Designing a helical minibinder against an ArsR family regulator

How does a small protein grip a surface that offers mostly hydrocarbon and few polar side chains? That is the problem at this site on an ArsR family transcriptional regulator from Burkholderiaceae, where leucines, alanines, a methionine and a tryptophan line neighboring helices. Every structure and outcome here is computed, and none is measured.

Target sequence: MDYTPGISHLASLLADPGRAAMLWALMDGSARPAGELALIAGLSASSTSGHLARLSEGGLLVAETRGRNRYYRLAAPEIGVAIEALASASLASQPPRLRAVPVSRTAPPALRQARLL

Starting binder, 64 residues: SSWLEEFKKRFRAAKSEKEFLKILFEFFRELRERMRRGEISREEAEEAFEEMSEVFREIVREAQ

The predicted pose of the binder on its target:
């Protein structure tokens, strides 16, 4: 299979479990601060900053500054179109909460980083 | 499961960034829907995600 550079780049962004966890958490359409995403991914602040930069440069996230904090959400060009196509009910109106996950209902688990490799 | 293998084939056959992203969103949606319907457990969903991550790593390796 001959992969285009764009495909290999996207795959590389998703091959890292911390980056994948942060992207998954933002699929509900929310904007989240870097500190929350660090908690979700189970990463240090510096590692999270590097991952968020890569996801933003890769075109998956948009960063915006509100006061002293940066917030991140899914980017508009490629992701916004897909989100709008899906946004009729489930994604935009109800964040995924893993309702079938019994006890863990608070901070999104970082996709249980070790378990989602 | 046959549904997961179908997605693996689709990711490997993707010919454009747009197609890859479409498949990605469909996979996330399918995973969430199967969990919501109780068709797969949380543990099975984690395994599916792990298997798909291997396909992504394979794609990266083949692009070297």
């Amino acid at each position: 299979m001959d992969y285009t550079p764009g495909i290999s780049h996207l795959a590389s962004l998703l091959a890292d479990p911390g980056r994948a966890a942060m992207l998954w958490a933002l699929m509900d359409g929310s904007a989240r601060p870097a500190g929350e995403l660090a908690l979700i991914a189970g990463l240090s602040a510096s590692s999270t900053s590097g991952h968020l930069a890569r996801l933003s440069e890769g075109g998956l996230l948009v960063a915006e500054t509100r006061g002293r904090n940066r917030y991140y959400r899914l980017a508009a060009p490629e992701i916004g179109v897909a989100i709008e196509a899906l946004a009729s009910a489930s994604l935009a109106s109800q964040p995924p909460r893993l309702r079938a996950v019994p006890v863990s209902r608070t901070a999104p688990p970082a996709l249980r980083q070790a378990r989602l490799l | 499961s046959s549904w997961l293998e179908e997605f693996k084939k689709r990711f490997r056959a993707a010919k454009s960034e747009k197609e890859f992203l479409k498949i990605l969103f469909e996979f996330f949606r399918e995973l969430r829907e199967r969990m919501r319907r109780g068709e797969i457990s949380r543990e099975e969903a984690e395994e599916a995600f792990e298997e798909m991550s291997e396909v992504f790593r394979e794609i990266v390796r083949e692009a070297q």

The binder starts with its second and third helices against the target, covering a stretch from target Gly6 to Met27. Each trial mutates the working design, the best binder so far, and is compared with it.

Trial 1 examines Leu21 to Asp, in the second helix. Predicted binding is greatly diminished. Leucine lies against target Leu10, whereas the aspartate variant has no reliable placement. A short carboxylate probably pays to shed water beside this hydrocarbon and gains little in return.

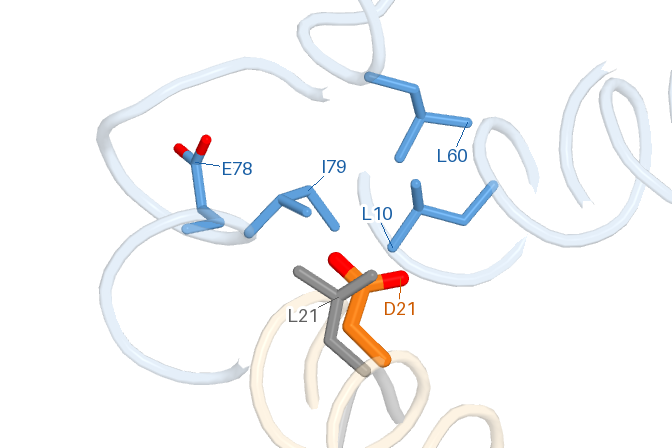
Leu21 to Asp near target Leu10 and Leu60, with the old side chain gray, the new one orange and target residues blue. Here and below, any dashes link polar atoms that lie close in one sampled model; a bond that most other predictions lack is treated as absent in the text.

Trial 2 combines Leu21 to Phe, Leu24 to Lys and Val60 to Thr. The model indicates severely impaired binding. The original residues cover target Leu10, Leu14, and Ala11 with Ser12, respectively, and no convincing complex survives. Burying lysine beside Leu14 is a plausible cost, though the mutations cannot be separated.

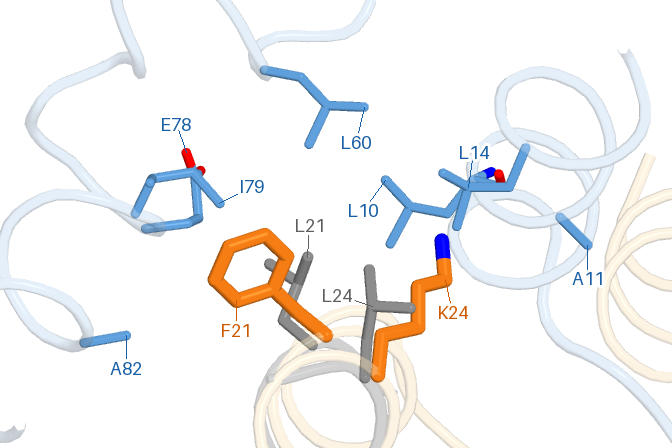
Leu21 to Phe and Leu24 to Lys near target Leu10, Ala11 and Leu14.

Trial 3 makes Leu21 to Arg and Arg42 to Phe. On this prediction, binding would be stronger. The binder shifts, and position 21 trades target Leu10 for Gly59, Leu60 and a hydrogen bond to the Gly58 backbone. Unlike aspartate, arginine has a long stem for packing and a tip that donates hydrogen bonds. Position 42, in the third helix, previously had no lasting contact and now meets target Trp24 and Pro102. Either mutation could be responsible, and both enter the working design.

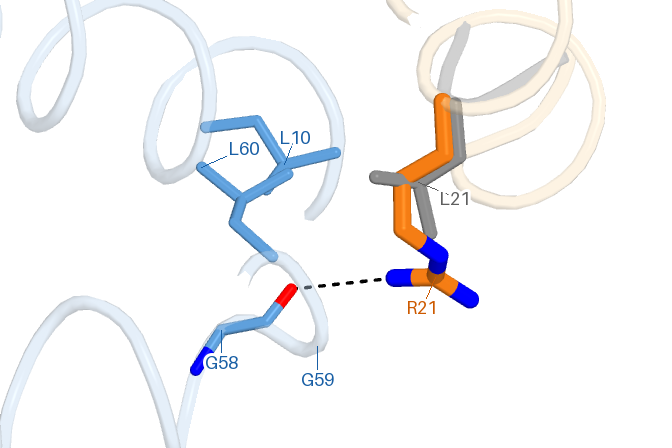
Leu21 to Arg near target Leu10, Gly58, Gly59 and Leu60.

In trial 4, Glu17 to Trp with Glu46 to Leu is likely a major setback. The glutamates rest on target Gly6 and Leu10, and on Trp24, respectively, while the variant cannot be placed with confidence. Extra hydrocarbon is no guarantee, and the indole may crowd the target's helix.

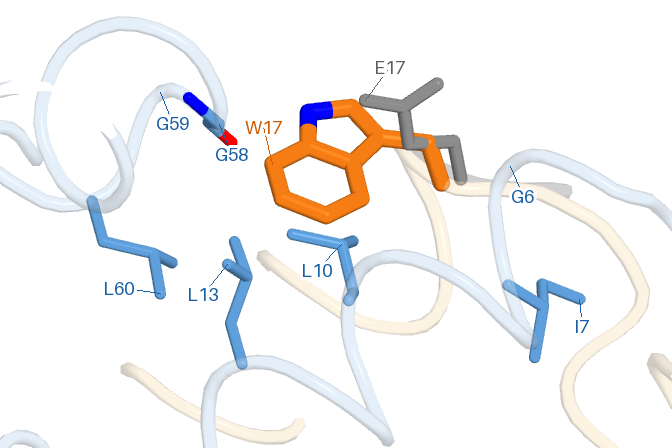
Glu17 to Trp near target Gly6, Ile7 and Leu10.

Following Leu31 to Phe and Glu43 to Trp in trial 5, the modelled complex is less stable. Position 31 keeps target Met27, and position 43 has no persistent partner either way. The binder shifts, adding a salt bridge from its Arg29 to target Glu78 but pulling Phe20 off target Leu14 and Arg21 off Gly59 and Leu60. These exchanges give no clear explanation.

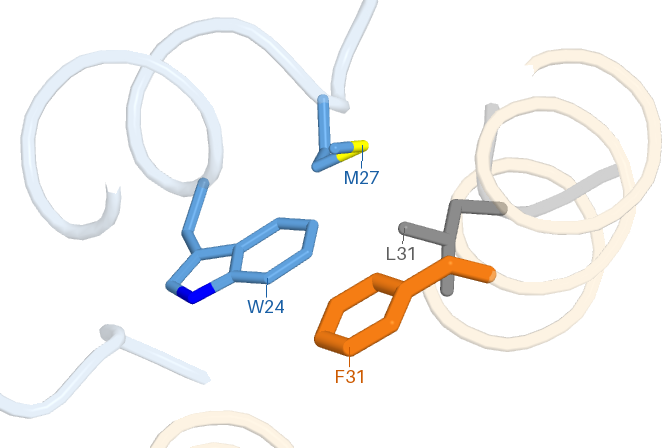
Leu31 to Phe near target Trp24 and Met27.

With Phe49 to Gln in place in trial 6, predicted binding falls sharply. The ring, on the third helix, covers target Ala20 and Trp24, and with glutamine no credible arrangement emerges. This lone mutation suggests that a polar amide cannot replace a broad nonpolar face here.

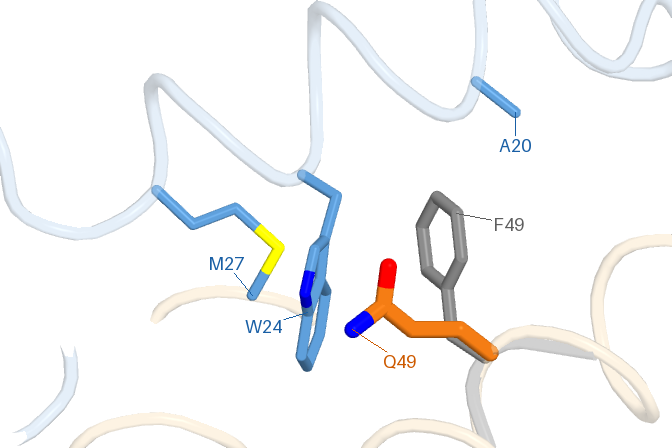
Phe49 to Gln near target Ala20, Trp24 and Met27.

Trial 7 examines Glu17 to Arg with Ile59 to Thr. Computed binding is heavily diminished. Glu17 adjoins target Gly6 and Leu10, Ile59 touches Tyr3 and Ala11, and the variant finds no dependable position. Reversed charge or lost hydrocarbon could account for it.

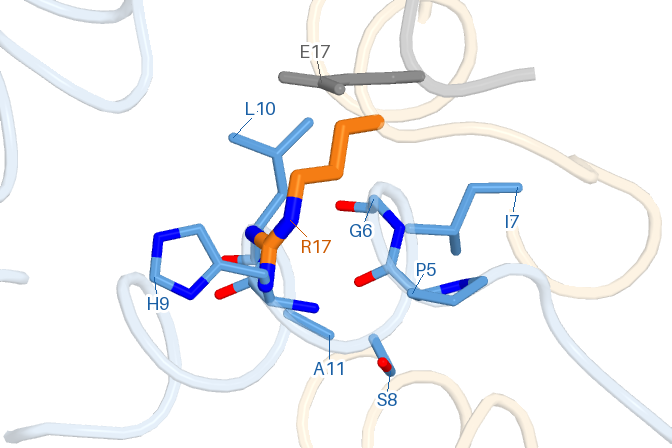
Glu17 to Arg near target Gly6, Ile7 and Leu10.

For Arg12 to Ile, Phe20 to Leu and Arg32 to His in trial 8, the model gives badly impaired binding, with no trustworthy complex. Arg12 only grazes target Tyr3, but Phe20 spans Ile7, Leu10, Ala11 and Leu14, and Arg32 hydrogen bonds to the Met27 backbone. Leucine and histidine may lack the reach for these roles.

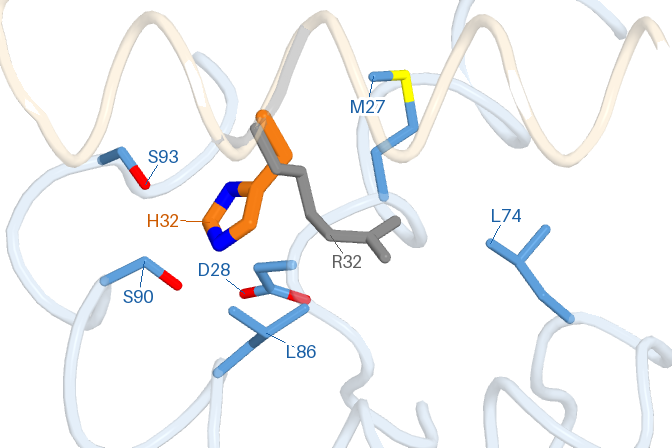
Arg32 to His near target Met27 and Asp28.

Trial 9 pairs Phe20 to Tyr with Glu43 to Val. On this prediction, binding would be much weaker, and the binder's placement is uncertain. Glu43 has no regular target partner, so suspicion falls on the hydroxyl added amid Phe20's nonpolar neighbors, although it is not tested alone.

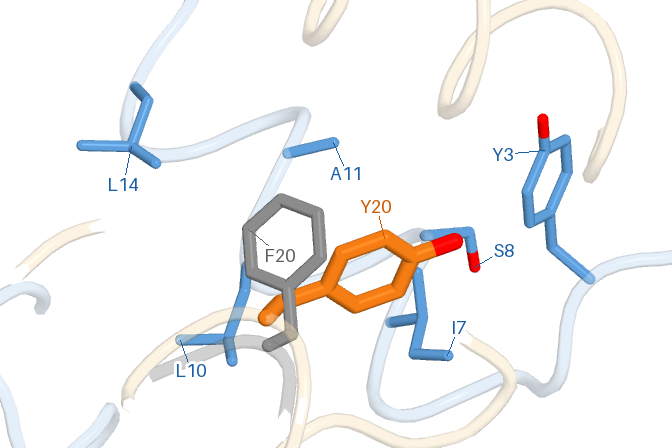
Phe20 to Tyr near target Ile7, Leu10, Ala11 and Leu14.

In trial 10, Arg37 to Thr with Glu46 to Lys is likely an improvement. Position 37 stays clear of the target, and lysine lies on target Trp24 as glutamate did, perhaps favorably because a cation suits an aromatic face. The binder shifts, bringing Phe42 to target Leu111 while Phe20 leaves Leu14 and Arg21 leaves Gly59 and Leu60. Those same losses occur in trial 5, so they evidently do not decide the outcome. Both mutations are kept.

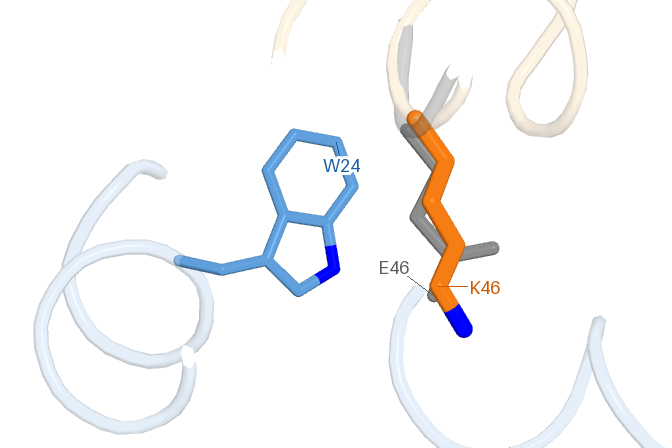
Glu46 to Lys beside target Trp24.

Following Phe28 to Leu, Phe56 to His and Glu62 to Ala in trial 11, the predicted complex is far less stable, with no settled geometry. Phe28 meets target Met27 and Leu74, Phe56 covers Ala11 and Leu14, and Glu62 touches Tyr3. Shrinking one ring and making another polar probably erodes the packing.

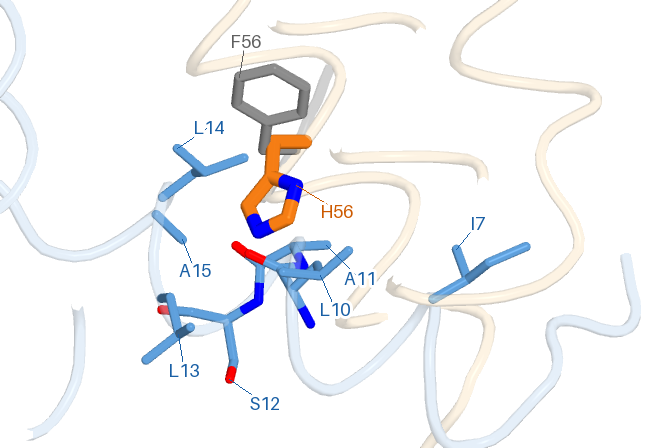
Phe56 to His near target Ala11, Leu14 and Ala15.

With Arg32 to Ser and Ser53 to Ala in trial 12, modelled binding drops steeply and the docking becomes unreliable. Ser53 only brushes target Leu14 and Ala20, whereas Arg32 lies along Met27 and Asp28 and bonds to the Met27 backbone. Serine is probably too short to do the same.

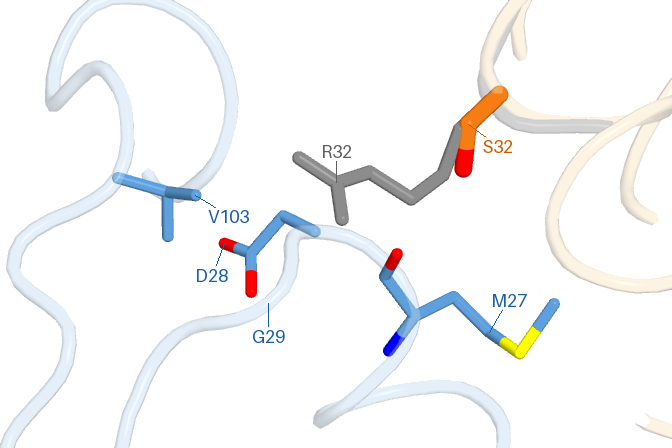
Arg32 to Ser near target Met27, Asp28 and Gly29.

Trial 13 examines Glu17 to Ile, Phe20 to Tyr and Phe25 to Trp. Expected binding is greatly diminished, and no clear placement remains. Glu17 and Phe20 lie along the target helix bearing Leu10, while Phe25 fits against Leu60, Ala75 and Pro77. Tyr20 again accompanies a large loss, but the other mutations may contribute.

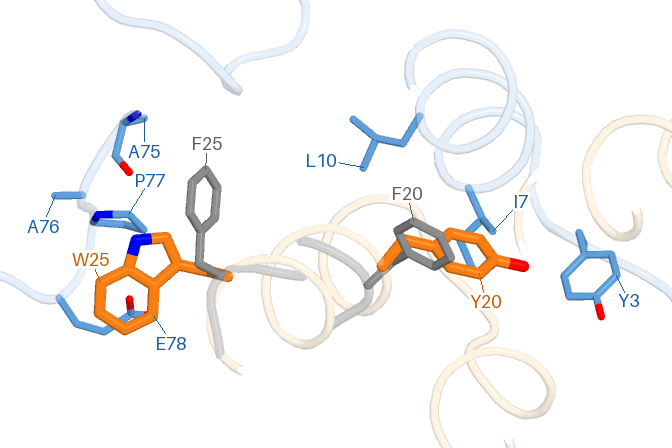
Phe25 to Trp and Phe20 to Tyr near target Ile7, Leu10, Ala75 and Pro77.

For Ser16 to Thr, Ala45 to Gly and Arg57 to Val in trial 14, the model gives improved binding. Loop position 16 still skims target Ile7, and position 45 skims Trp24. Val57 keeps arginine's contact with target Ala15 without its backbone hydrogen bond. Binder Leu31 and Met35 now reach target Trp24, perhaps because glycine leaves more room nearby. No mutation is isolated, and all three carry forward.

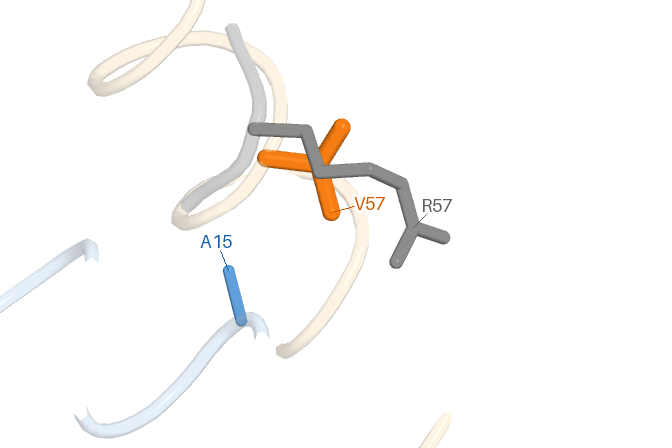
Arg57 to Val beside target Ala15.

Trial 15 makes Phe49 to Asp and Ile59 to Ala. On this prediction, binding would be far weaker, with no well-defined complex. Phe49 covers target Ala20, Trp24 and Met27, and Ile59 meets Tyr3 and Ala11. The result agrees with trial 6 in suggesting that position 49 needs a nonpolar group, though trimming Ile59 may also cost.

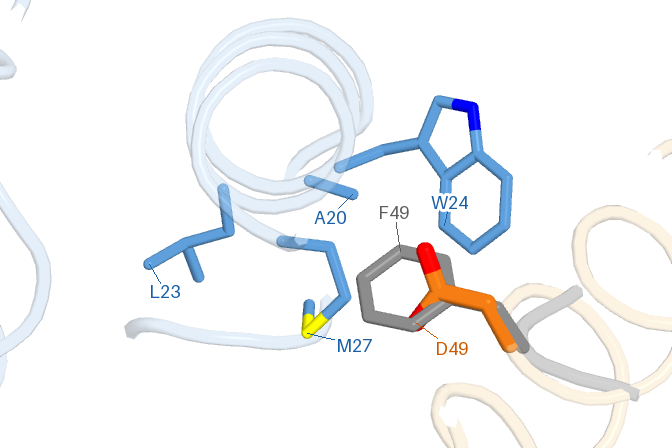
Phe49 to Asp near target Ala20, Trp24 and Met27.

In trial 16, Phe56 to Leu is likely a setback. Leucine retains target Ala11 and Leu14. Binder Phe28 gains target Leu14 and Leu23, while binder Leu31 loses Trp24. With the same partners at position 56, the flat ring presumably covers them more fully.

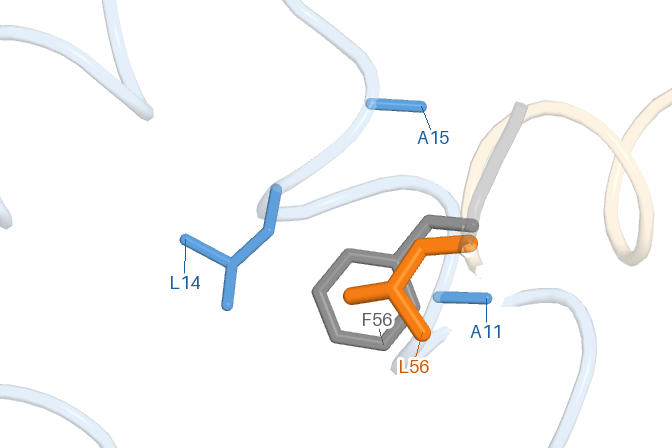
Phe56 to Leu near target Ala11, Leu14 and Ala15.

Following Lys15 to Arg, Phe28 to Ala and Phe42 to Asn in trial 17, the computed complex is much less stable. Position 15 moves from the fringe of target Thr4 and Ile7 to Met1, and binder Phe20 regains target Leu14. Ala28 still touches target Met27, but Asn42 scarcely reaches Trp24, which phenylalanine covered. Losing two rings probably leaves too little buried surface.

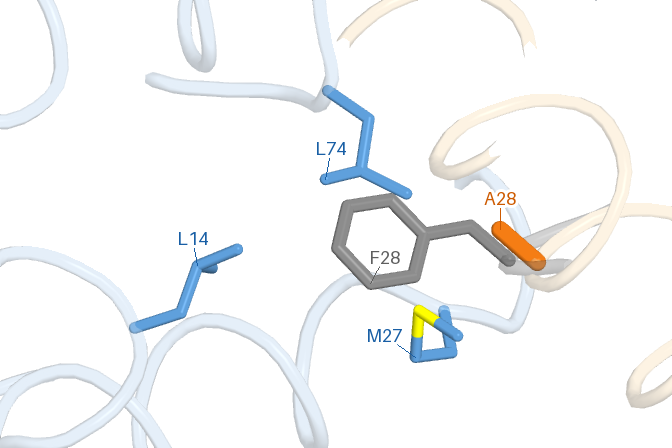
Phe28 to Ala near target Leu14, Met27 and Leu74.

With Lys15 to Gln and Leu31 to Phe in trial 18, predicted binding falls a long way. Position 15 loses its faint contacts, and position 31 stays on target Trp24. The binder shifts toward target Ile83 and Ala87, Glu17 and Arg21 leave target Leu10, and the Gly58 hydrogen bond breaks. Both Phe31 variants shift and fare worse, hinting that the ring is too bulky.

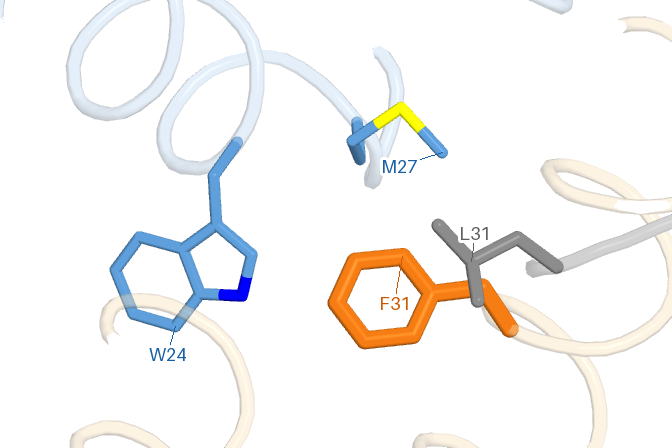
Leu31 to Phe beside target Trp24 and Met27.

Trial 19 examines Phe28 to Trp, in the second helix. Predicted binding is enhanced. Phenylalanine touches only target Met27, whereas tryptophan reaches Leu23, Met27, Leu60 and Leu74. Binder Phe49 also gains target Leu23, though Leu31 loses Trp24. The indole appears to fill spare room, consistent with the losses in variants carrying leucine or alanine here. The mutation is kept.

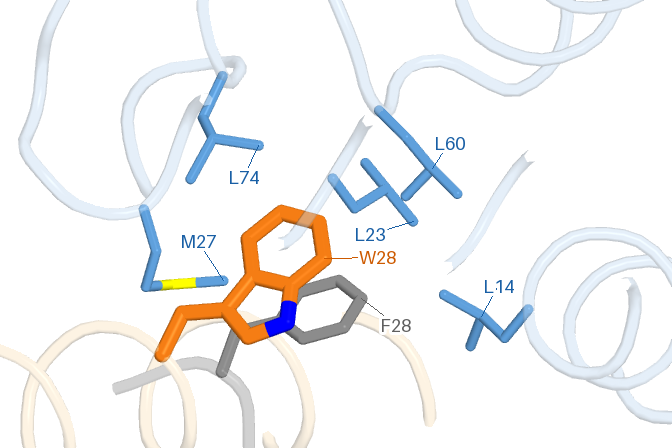
Phe28 to Trp near target Leu23, Met27, Leu60 and Leu74.

This design is the best overall, with a confidently modelled interface and far better predicted binding than the start. It carries Thr16, Arg21, Trp28, Thr37, Phe42, Gly45, Lys46 and Val57.

Final binder: SSWLEEFKKRFRAAKTEKEFRKILFEFWRELRERMRTGEISFEEGKEAFEEMSEVFVEIVREAQ

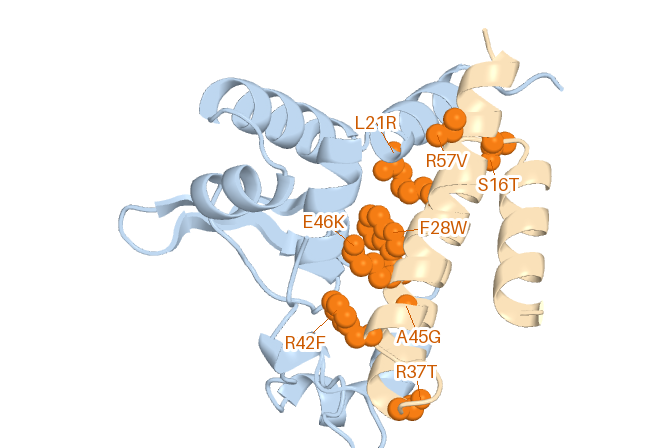
The final complex, with the target pale blue, the binder pale orange and side chains that differ from the start as orange spheres.

The predictions favor a binder with well-fitted aromatic rings. Single mutations support tryptophan at 28 among target Leu23, Met27, Leu60 and Leu74, phenylalanine at 49 against Ala20 and Trp24, and phenylalanine at 56 over Ala11 and Leu14. Combined mutations more tentatively support Phe20 on target Ile7 and Leu10, Phe25 on Ala75 and Pro77, and Phe42 with Lys46 on Trp24. Binder Leu24, Ile59 and Val60 add aliphatic cover.

At the margins, the models favor long hydrogen bond donors, with Arg21 reaching the target Gly58 backbone and Arg32 the Met27 backbone. Binder Arg29 also forms a salt bridge with target Glu84, though its value is untested.

The predictions argue against aspartate at 21, polar groups at 49 and smaller side chains at 28 or 56. With less certainty, they also discourage Tyr20, Phe31, shortening Arg32 and replacing Glu17. Added bulk appears to pay where the target has room to receive it.